The target is a sensor histidine kinase from Bradyrhizobium, or possibly one domain of it. The binder, a 119-residue nanobody, sits against a set of its β-strands and the neighbouring loops, where charged, polar and hydrophobic side chains mix.

Target sequence: MLTREMGHRVKNSLASVVAMLRIQAFGTHSTDAKRALEEAGSRVAAIAQVHDHLSQASQIGLIDVDVFLNDFCSRLQRVAGTNVLRCDADPIRLSADHAVPLGLLINELVSNAMKHAYPGRSGPIDISARDIDGCLHLSVSDQGVGLPDGFDIDQPRASLGFRMIKGMVQQLRGHLTVGSNKPTGTRVLFELPLLPSADGVAPAVALVTADRRALEVAR

Starting nanobody: QVQLVESGGGLVQAGGSLRLSCAASGINISFYDLGWYRQAPGKERELVAGIKSYNGSPYYADSVKGRFTISRDNAKNTVYLQMNSLKPEDTAVYYCAAERYSRDNKPYWGQGTQVTVSS

Predicted structure:
């Protein structure tokens, strides 16, 4: 009860921050500064939406990935312009502790596709979540121009968005693959092992003995 | 051990039709990007058609759009290529491929089936 009310208050406060960032971006003349403010606003909006989702979750401590992704895609579609977001997910359950980093990861991956896939035009962006052999496969794919030559996600001077992607992948203890889509475009795949059971026996238990901060529930 | 076995090739006159099959064992094809490729004598292997694992959508080379249809039957673990309005230029060995999207990208290949289109 208090957690649900605190979630609504957090969401409302973050919505106010998003509104202030948008007002500042509207009044800003520098193209680089305007873009940075819009990106910050999008990231805060993603966090707000995660908290809104958690306050409405049907089960304490778990998220339904299909509900979560569909909610996220509805918000992203409103800011996608003429790009068409297509979202599809298997009925997968994850720990609610994954919700914030997953929401930020999706936000960054979709934002990258919207910015880079279709220069001077629009096109489809496919967001899918599959359960494959007990592993979450979250992909963001486009049919656009593809990766530039010499692309390196690990370069030391990567953009803030790429640094956030790498950080969220590490925090989730997942794996990210970036490559071409066929016949054209980019496909980004995030892989995360699902827990073998609802009691959390999996790698999370083993990692808690090695990682003192990550998995409170698995102790 | 993964196996892809193509069948259904043969000799056909121009304008005719053939249906190729690729039976898979040792993998579940619903988890894989699936493809048909072809190689004519003296030419490089080229993509003909594929199915994306993440949404099941088909895609085609421009040279076969509207004439060829790729499909799959997950219950039979089989990929199909329906080839209509065949032309002599379609003469080639046709290969089935399955690959899991990953950094190590090591596709599985079938042994091929010959398709010959006579004028």
């Amino acid at each position: 009860m208090l957690t649900r009310e605190m979630g609504h208050r957090v969401k409302n406060s973050l919505a106010s921050v998003v509104a202030m960032l948008r007002i500042q971006a509207f009044g800003t003349h520098s193209t680089d500064a305007k873009r940075a403010l819009e990106e910050a606003g999008s990231r805060v909006a993603a966090i707000a939406q995660v908290h809104d989702h958690l306050s409405q979750a049907s089960q304490i401590g778990l998220i339904d990935v299909d509900v979560f992704l569909n909610d996220f895609c509805s918000r992203l579609q409103r800011v996608a312009g003429t790009n068409v977001l297509r979202c599809d997910a298997d009925p997968i359950r994850l720990s609610a502790d994954h919700a914030v980093p997953l929401g930020l990861l999706i936000n960054e991956l979709v934002s990258n596709a919207m910015k880079h896939a279709y220069p001077g035009r629009s096109g489809p962006i496919d967001i899918s979540a599959r359960d494959i052999d007990g592993c979450l496969h979250l992909s963001v794919s486009d049919q656009g121009v593809g990766l530039p030559d010499g692309f390196d996600i690990d370069q030391p001077r990567a953009s803030l968005g790429f640094r956030m992607i790498k950080g969220m992948v590490q925090q989730l203890r997942g794996h990210l693959t970036v490559g071409s889509n066929k016949p054209t475009g980019t496909r980004v795949l995030f892989e995360l092992p699902l827990l073998p059971s609802a009691d959390g026996v999996a790698p999370a238990v083993a990692l808690v003995t090695a990682d003192r901060r990550a998995l409170e529930v698995a102790r | 051990q993964v196996q892809l076995v193509e069948s259904g090739g043969g000799l056909v006159q121009a304008g005719g039709s053939l249906r190729l099959s690729c039976a898979a064992s040792g993998i579940n094809i619903s988890f894989y990007d699936l493809g048909w490729y072809r190689q004519a004598p003296g030419k490089e292997r080229e993509l003909v058609a594929g199915i994306k694992s993440y949404n099941g959508s088909p895609y085609y080379a421009d040279s076969v759009k509207g004439r060829f249809t790729i499909s799959r039957d997950n219950a039979k673990n089989t990929v199909y290529l329906q080839m209509n309005s065949l032309k002599p230029e379609d003469t080639a060995v046709y290969y089935c491929a399955a690959e899991r999207y990953s950094r190590d990208n090591k596709p599985y290949w079938g042994q091929g089936t010959q398709v010959t289109v006579s004028s």

Numbering runs sequentially along each chain rather than following an antibody scheme. All structures and binding outcomes here are computed, not measured.

## Design 1: Ser57Asn

The binder's Ser57, in CDR2, has no lasting contact with the target. The Ser57Asn variant is predicted to bind less tightly than the starting design, which remains the current lead. Asn57 makes no lasting contact either, so the contacts don't explain the drop.

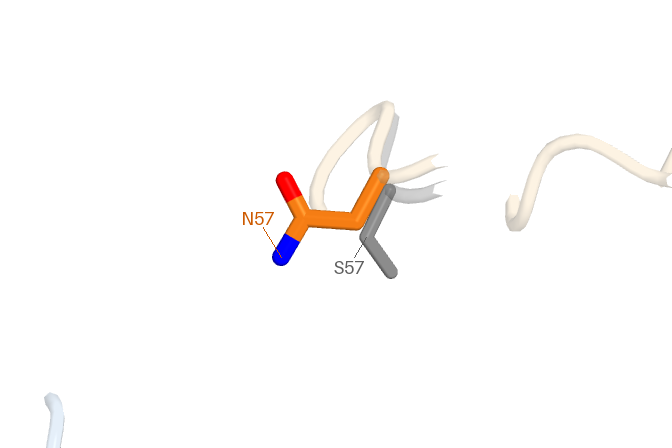
Ser57Asn, with the old side chain gray and the new one orange; target residues, blue in these close-ups, are too distant to appear here. In every panel, a dashed line is a polar contact in that particular model; the text follows the consensus of the predictions, so the two can differ.

## Design 2: Tyr59His/Tyr101Ala

The binder's Tyr59, in CDR2, rests against target Lys182 and Pro183. Its Tyr101, in CDR3, lies across target Thr177, Gly179, Arg187 and Leu189, hydrogen bonding to the backbone of Gly179 and Arg187.

With both replaced, predicted binding gets much worse, and no reliable binding position emerges. Losing broad aromatic surfaces probably hurts, though the effects can't be separated.

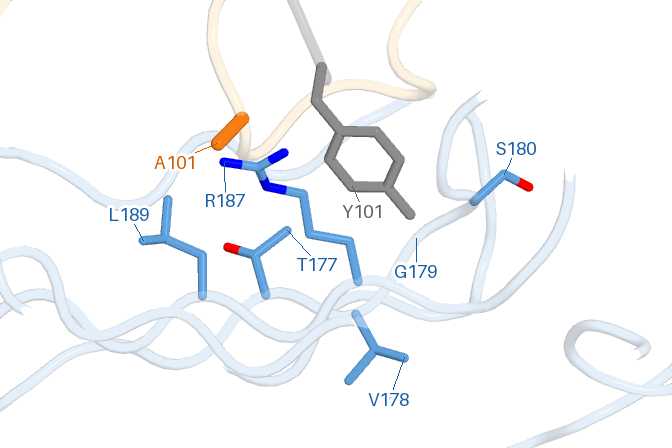
Tyr101Ala beside target Thr177, Gly179, Arg187 and Leu189.

## Design 3: Tyr54Glu

The binder's Tyr54, in CDR2, leans on target Asp126, Ser141 and Arg187, and hydrogen bonds to Asn181 and, through backbone, to Arg130. What Tyr54Glu does is reduce predicted binding.

Glu54 forms a salt bridge with target Arg187, but the nanobody moves, and its Tyr37 and Glu99 lose their bonds to target Lys182. A charge pair seems a poor exchange for the ring's wide coverage.

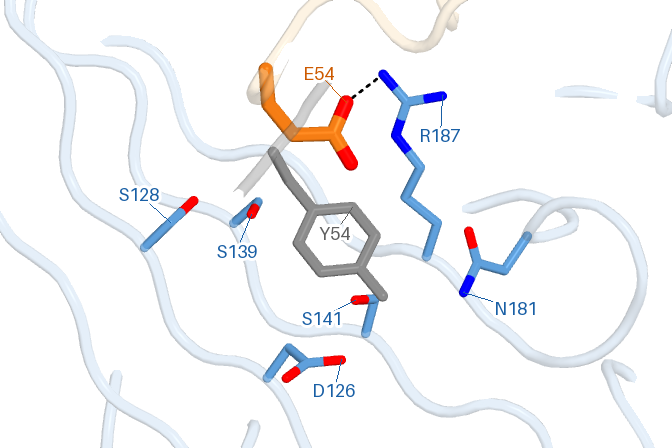
Tyr54Glu with target Asp126, Ser141, Asn181 and Arg187.

## Design 4: Phe31Asn

The binder's Phe31, in CDR1, sits against target Ile132 and Asp133. Computed binding strength for Phe31Asn is higher, and it becomes the current lead.

Asn31 keeps the Ile132 contact as the binder repositions, although the salt bridge from its Glu99 to target Lys182 goes. A small polar side chain may suit a spot beside an aspartate better than a bulky hydrophobic ring.

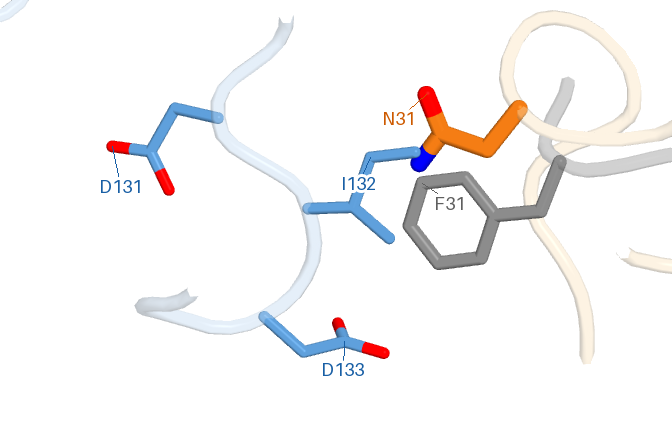
Phe31Asn next to target Ile132 and Asp133.

## Design 5: Asp33Val/Tyr101Arg

The binder's Asp33, in CDR1, forms a salt bridge with target Arg187, which Tyr101 also touches along with Thr177 and Leu189. With these substitutions present, the binder's hold is expected to loosen sharply.

The variant has no dependable modelled position. Removing a negative charge and adding a positive one near Arg187 is plausibly unfavorable, as is losing the ring, but neither substitution is tested alone.

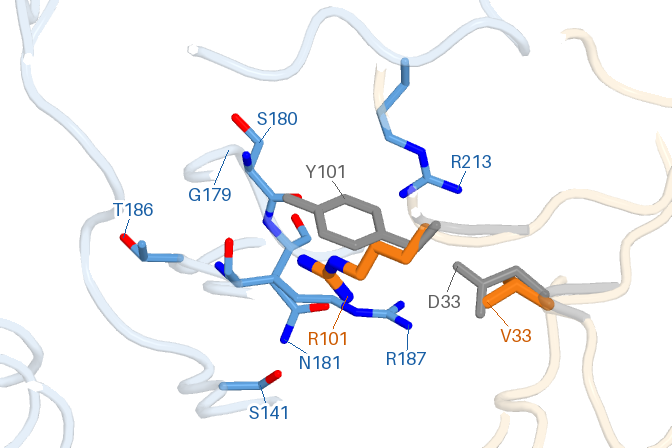
Asp33Val/Tyr101Arg overlaid on the earlier complex, near target Gly179, Asn181 and Arg187.

## Design 6: Tyr54Leu/Asn105Arg

The binder's Tyr54 still covers target Asp126, Ser141 and Arg187, while its Asn105, in CDR3, only grazes Arg213 and Ala214. This variant is predicted to bind far less tightly than the current lead.

Its placement is uncertain. Leucine lacks tyrosine's flat ring and hydroxyl, which may matter, though a new arginine near target Arg213 could also contribute.

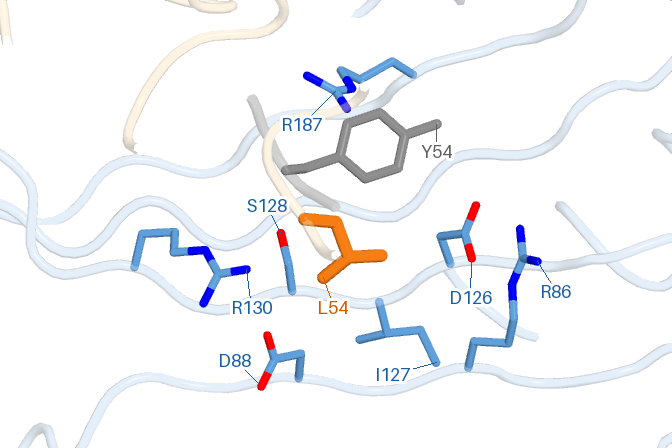
Tyr54Leu among target Asp126, Ser128, Arg130 and Arg187.

## Design 7: Ser53Arg/Glu99Gln

The binder's Ser53, in CDR2, hydrogen bonds to target Arg187, and its Glu99, in CDR3, now just brushes Ala214 and Leu215. For this pair, modelled binding gets much worse.

No convincing complex forms in the prediction. Both substitutions make the binder more positive, which may sit badly with target Arg130, Lys182 and Arg187.

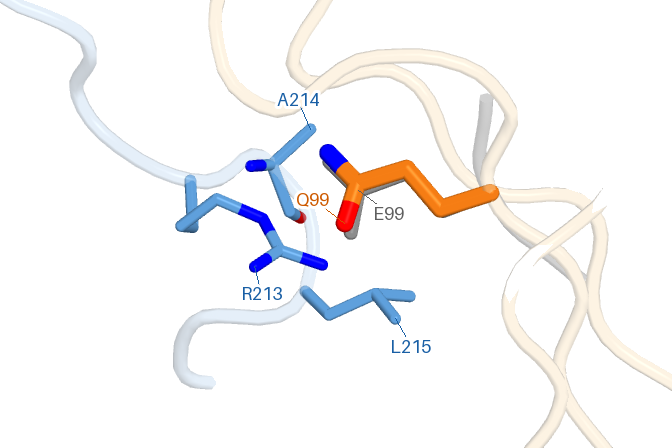
Glu99Gln overlaid on the earlier complex, beside target Arg213, Ala214 and Leu215.

## Design 8: Lys52Asp/Ser53Leu

The binder's Lys52, in CDR2, hydrogen bonds to the backbone of target Lys182, and its Ser53 to Arg187. Together these substitutions boost predicted binding, and both join the current lead.

The nanobody settles differently. Asp52 forms a salt bridge with target Arg187 as Asp33 loses its own, and Leu53 meets Ile132 while making a backbone hydrogen bond to Arg130. Binder Tyr54 leaves Asp126 and Ser141 for Ser128 and His137. Better charge matching and added hydrophobic contact could both be helping.

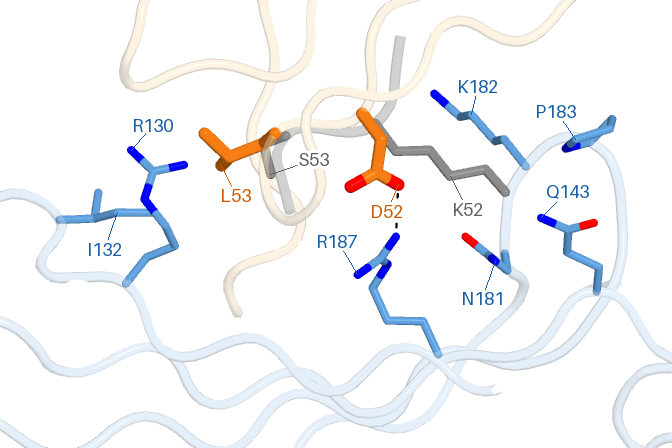
Lys52Asp/Ser53Leu with target Arg130, Ile132, Lys182 and Arg187.

## Design 9: Arg103Leu

The binder's Arg103, in CDR3, lies against target His175 and hydrogen bonds to it. Predicted binding strength for Arg103Leu seems about level with the current lead, which keeps its arginine.

Leu103 retains the contact without the hydrogen bond, suggesting that the bond adds little.

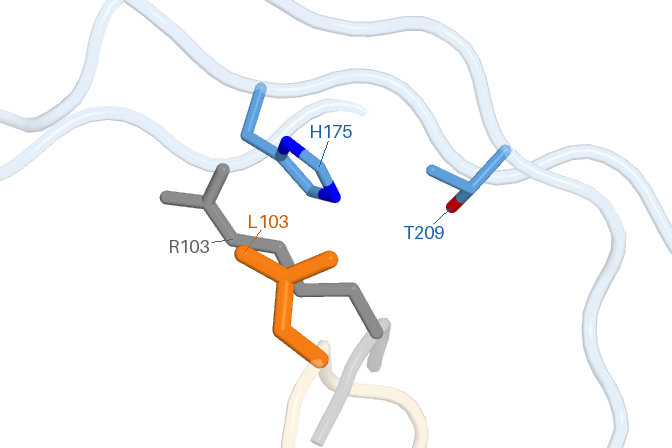
Arg103Leu near target His175 and Thr209.

## Design 10: Tyr54Gly/Arg100Asn

The binder's Tyr54 now spans target Arg130, His137, Ser139, Arg187 and Leu189. Its Arg100, in CDR3, touches Ile132 and forms a salt bridge with Asp133. Once both are replaced, the modelled hold loosens greatly.

The binder can't be placed with any certainty. Glycine removes the whole ring and asparagine removes the charge, so either loss could be responsible.

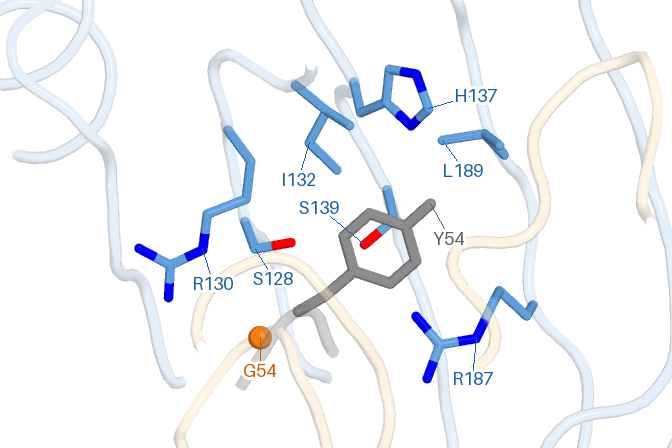
Tyr54Gly amid target Arg130, His137, Ser139, Arg187 and Leu189.

## Design 11: Ser57Asn/Pro58Thr

Neither Ser57 nor Pro58, in the binder's CDR2, touches the target consistently. The double variant is predicted to bind more tightly and becomes the current lead.

Asn57 only skims target Arg86, Asp126 and Gln143, and Thr58 stays clear. But the binder shifts, bringing its Asn55 against target Asp126 and restoring the bridge from Asp33 to Arg187. Replacing proline may let the loop relax. Ser57Asn alone scored poorly, but on a different background, so Thr58 can't simply take the credit.

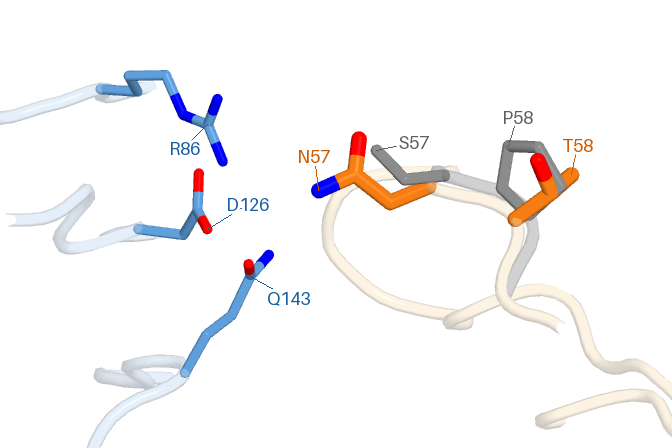
Ser57Asn/Pro58Thr near target Arg86, Asp126 and Gln143.

## Design 12: Leu53Glu

The binder's Leu53 nestles against target Ile132 and makes a backbone hydrogen bond to Arg130. When it comes to Leu53Glu, predicted binding gets worse.

Glu53 keeps the backbone bond but loses Ile132. Binder Asp33 switches from target Arg187 to Lys182, and Asn55 loses a hydrogen bond to Asp126. Even with Arg130 nearby, hydrophobic contact appears more useful here than negative charge.

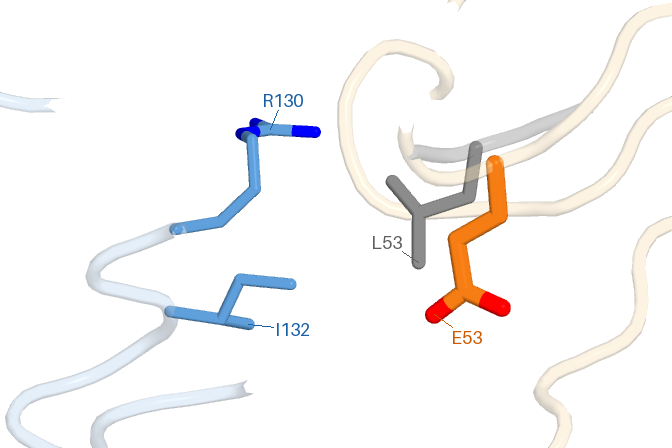
Leu53Glu beside target Arg130 and Ile132.

## Design 13: Asn31Phe/Tyr59Gln

The binder's Asn31 touches target Ile132 and now hydrogen bonds to Asp133, while its Tyr59 still rests on Lys182 and Pro183. These substitutions greatly reduce computed binding.

Phe31 contacts Ile132 and Asp133 without the hydrogen bond, and Gln59 hardly reaches its loop. The binder moves, and new contacts from its Tyr101 to target Thr177, Val178 and Gly179 don't compensate. Design 4 also favored Asn31, and losing Tyr59 may add to the cost.

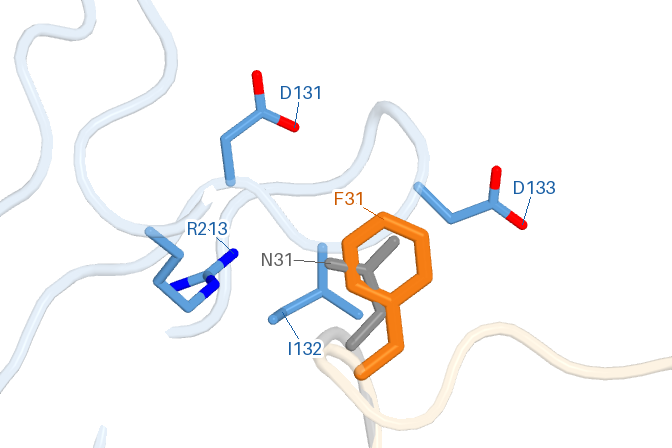
Asn31Phe near target Asp131, Ile132 and Asp133.

## Design 14: Ser30Ala

The binder's Ser30, in CDR1, lightly touches target Arg130. Predicted binding strength for Ser30Ala seems about the same, so the current lead is unchanged.

Ala30 makes a similarly faint contact despite a shift in the binder's position, so the hydroxyl looks dispensable.

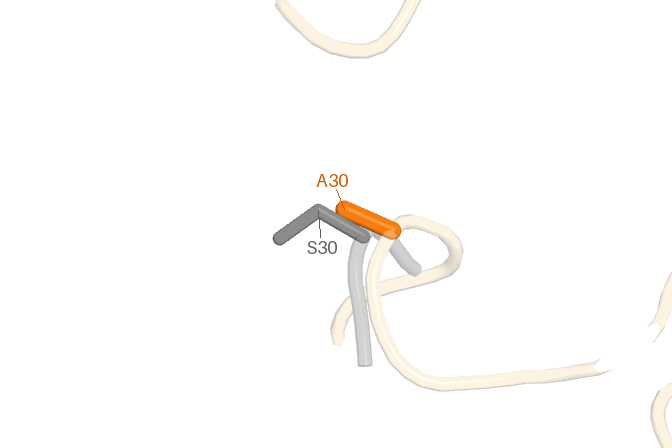
Ser30Ala, with no target residue near enough to be drawn.

## Design 15: Pro107Asp

The binder's Pro107, in CDR3, has no persistent target contact. With Pro107Asp present, the hold is expected to tighten, and the substitution is kept.

Asp107 has no persistent contact either, but binder Arg103 gains a backbone hydrogen bond to target Glu191. The benefit may be indirect, through the shape of CDR3.

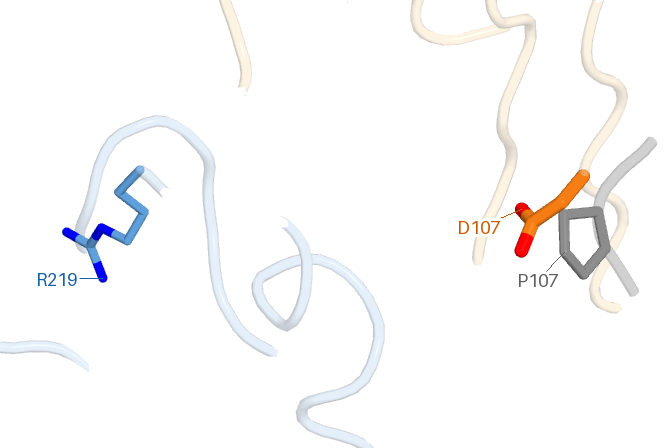
Pro107Asp with target Arg219.

## What this target wants

The best design carries Phe31Asn/Lys52Asp/Ser53Leu/Ser57Asn/Pro58Thr/Pro107Asp. It is predicted to bind far better than the start, with a confidently modelled interface.

Final nanobody: QVQLVESGGGLVQAGGSLRLSCAASGINISNYDLGWYRQAPGKERELVAGIDLYNGNTYYADSVKGRFTISRDNAKNTVYLQMNSLKPEDTAVYYCAAERYSRDNKDYWGQGTQVTVSS

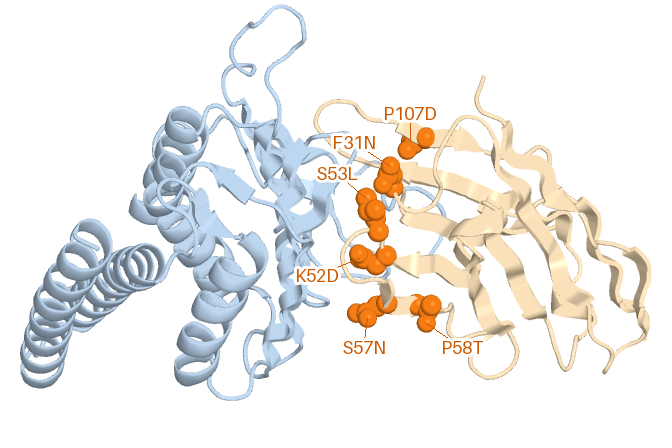
The final complex, with the target pale blue, the binder pale orange and substituted side chains as orange spheres.

The predictions favor Tyr54 spread across the target's strands, since every variant replacing it fares worse. Around it, they favor acidic binder residues at 33 and 52 facing target Arg187, hydrophobic Leu53 against Ile132, and small, polar Asn31 beside Asp133.

Binder Tyr59 on target Lys182 and Pro183, Tyr101 on Thr177 and Arg100 paired with Asp133 also look worth keeping, though each was only replaced alongside another residue. Binder Tyr37 and Glu99 bond to target Lys182 in the final model.

Binder positions 30 and 103 tolerate the substitutions tried, and designs replacing the prolines at 58 and 107 are favored, perhaps through loop shape. The predictions argue against stripping out the interface tyrosines, putting glutamate at 53 or phenylalanine at 31, and, more tentatively, adding positive charge near target Arg187.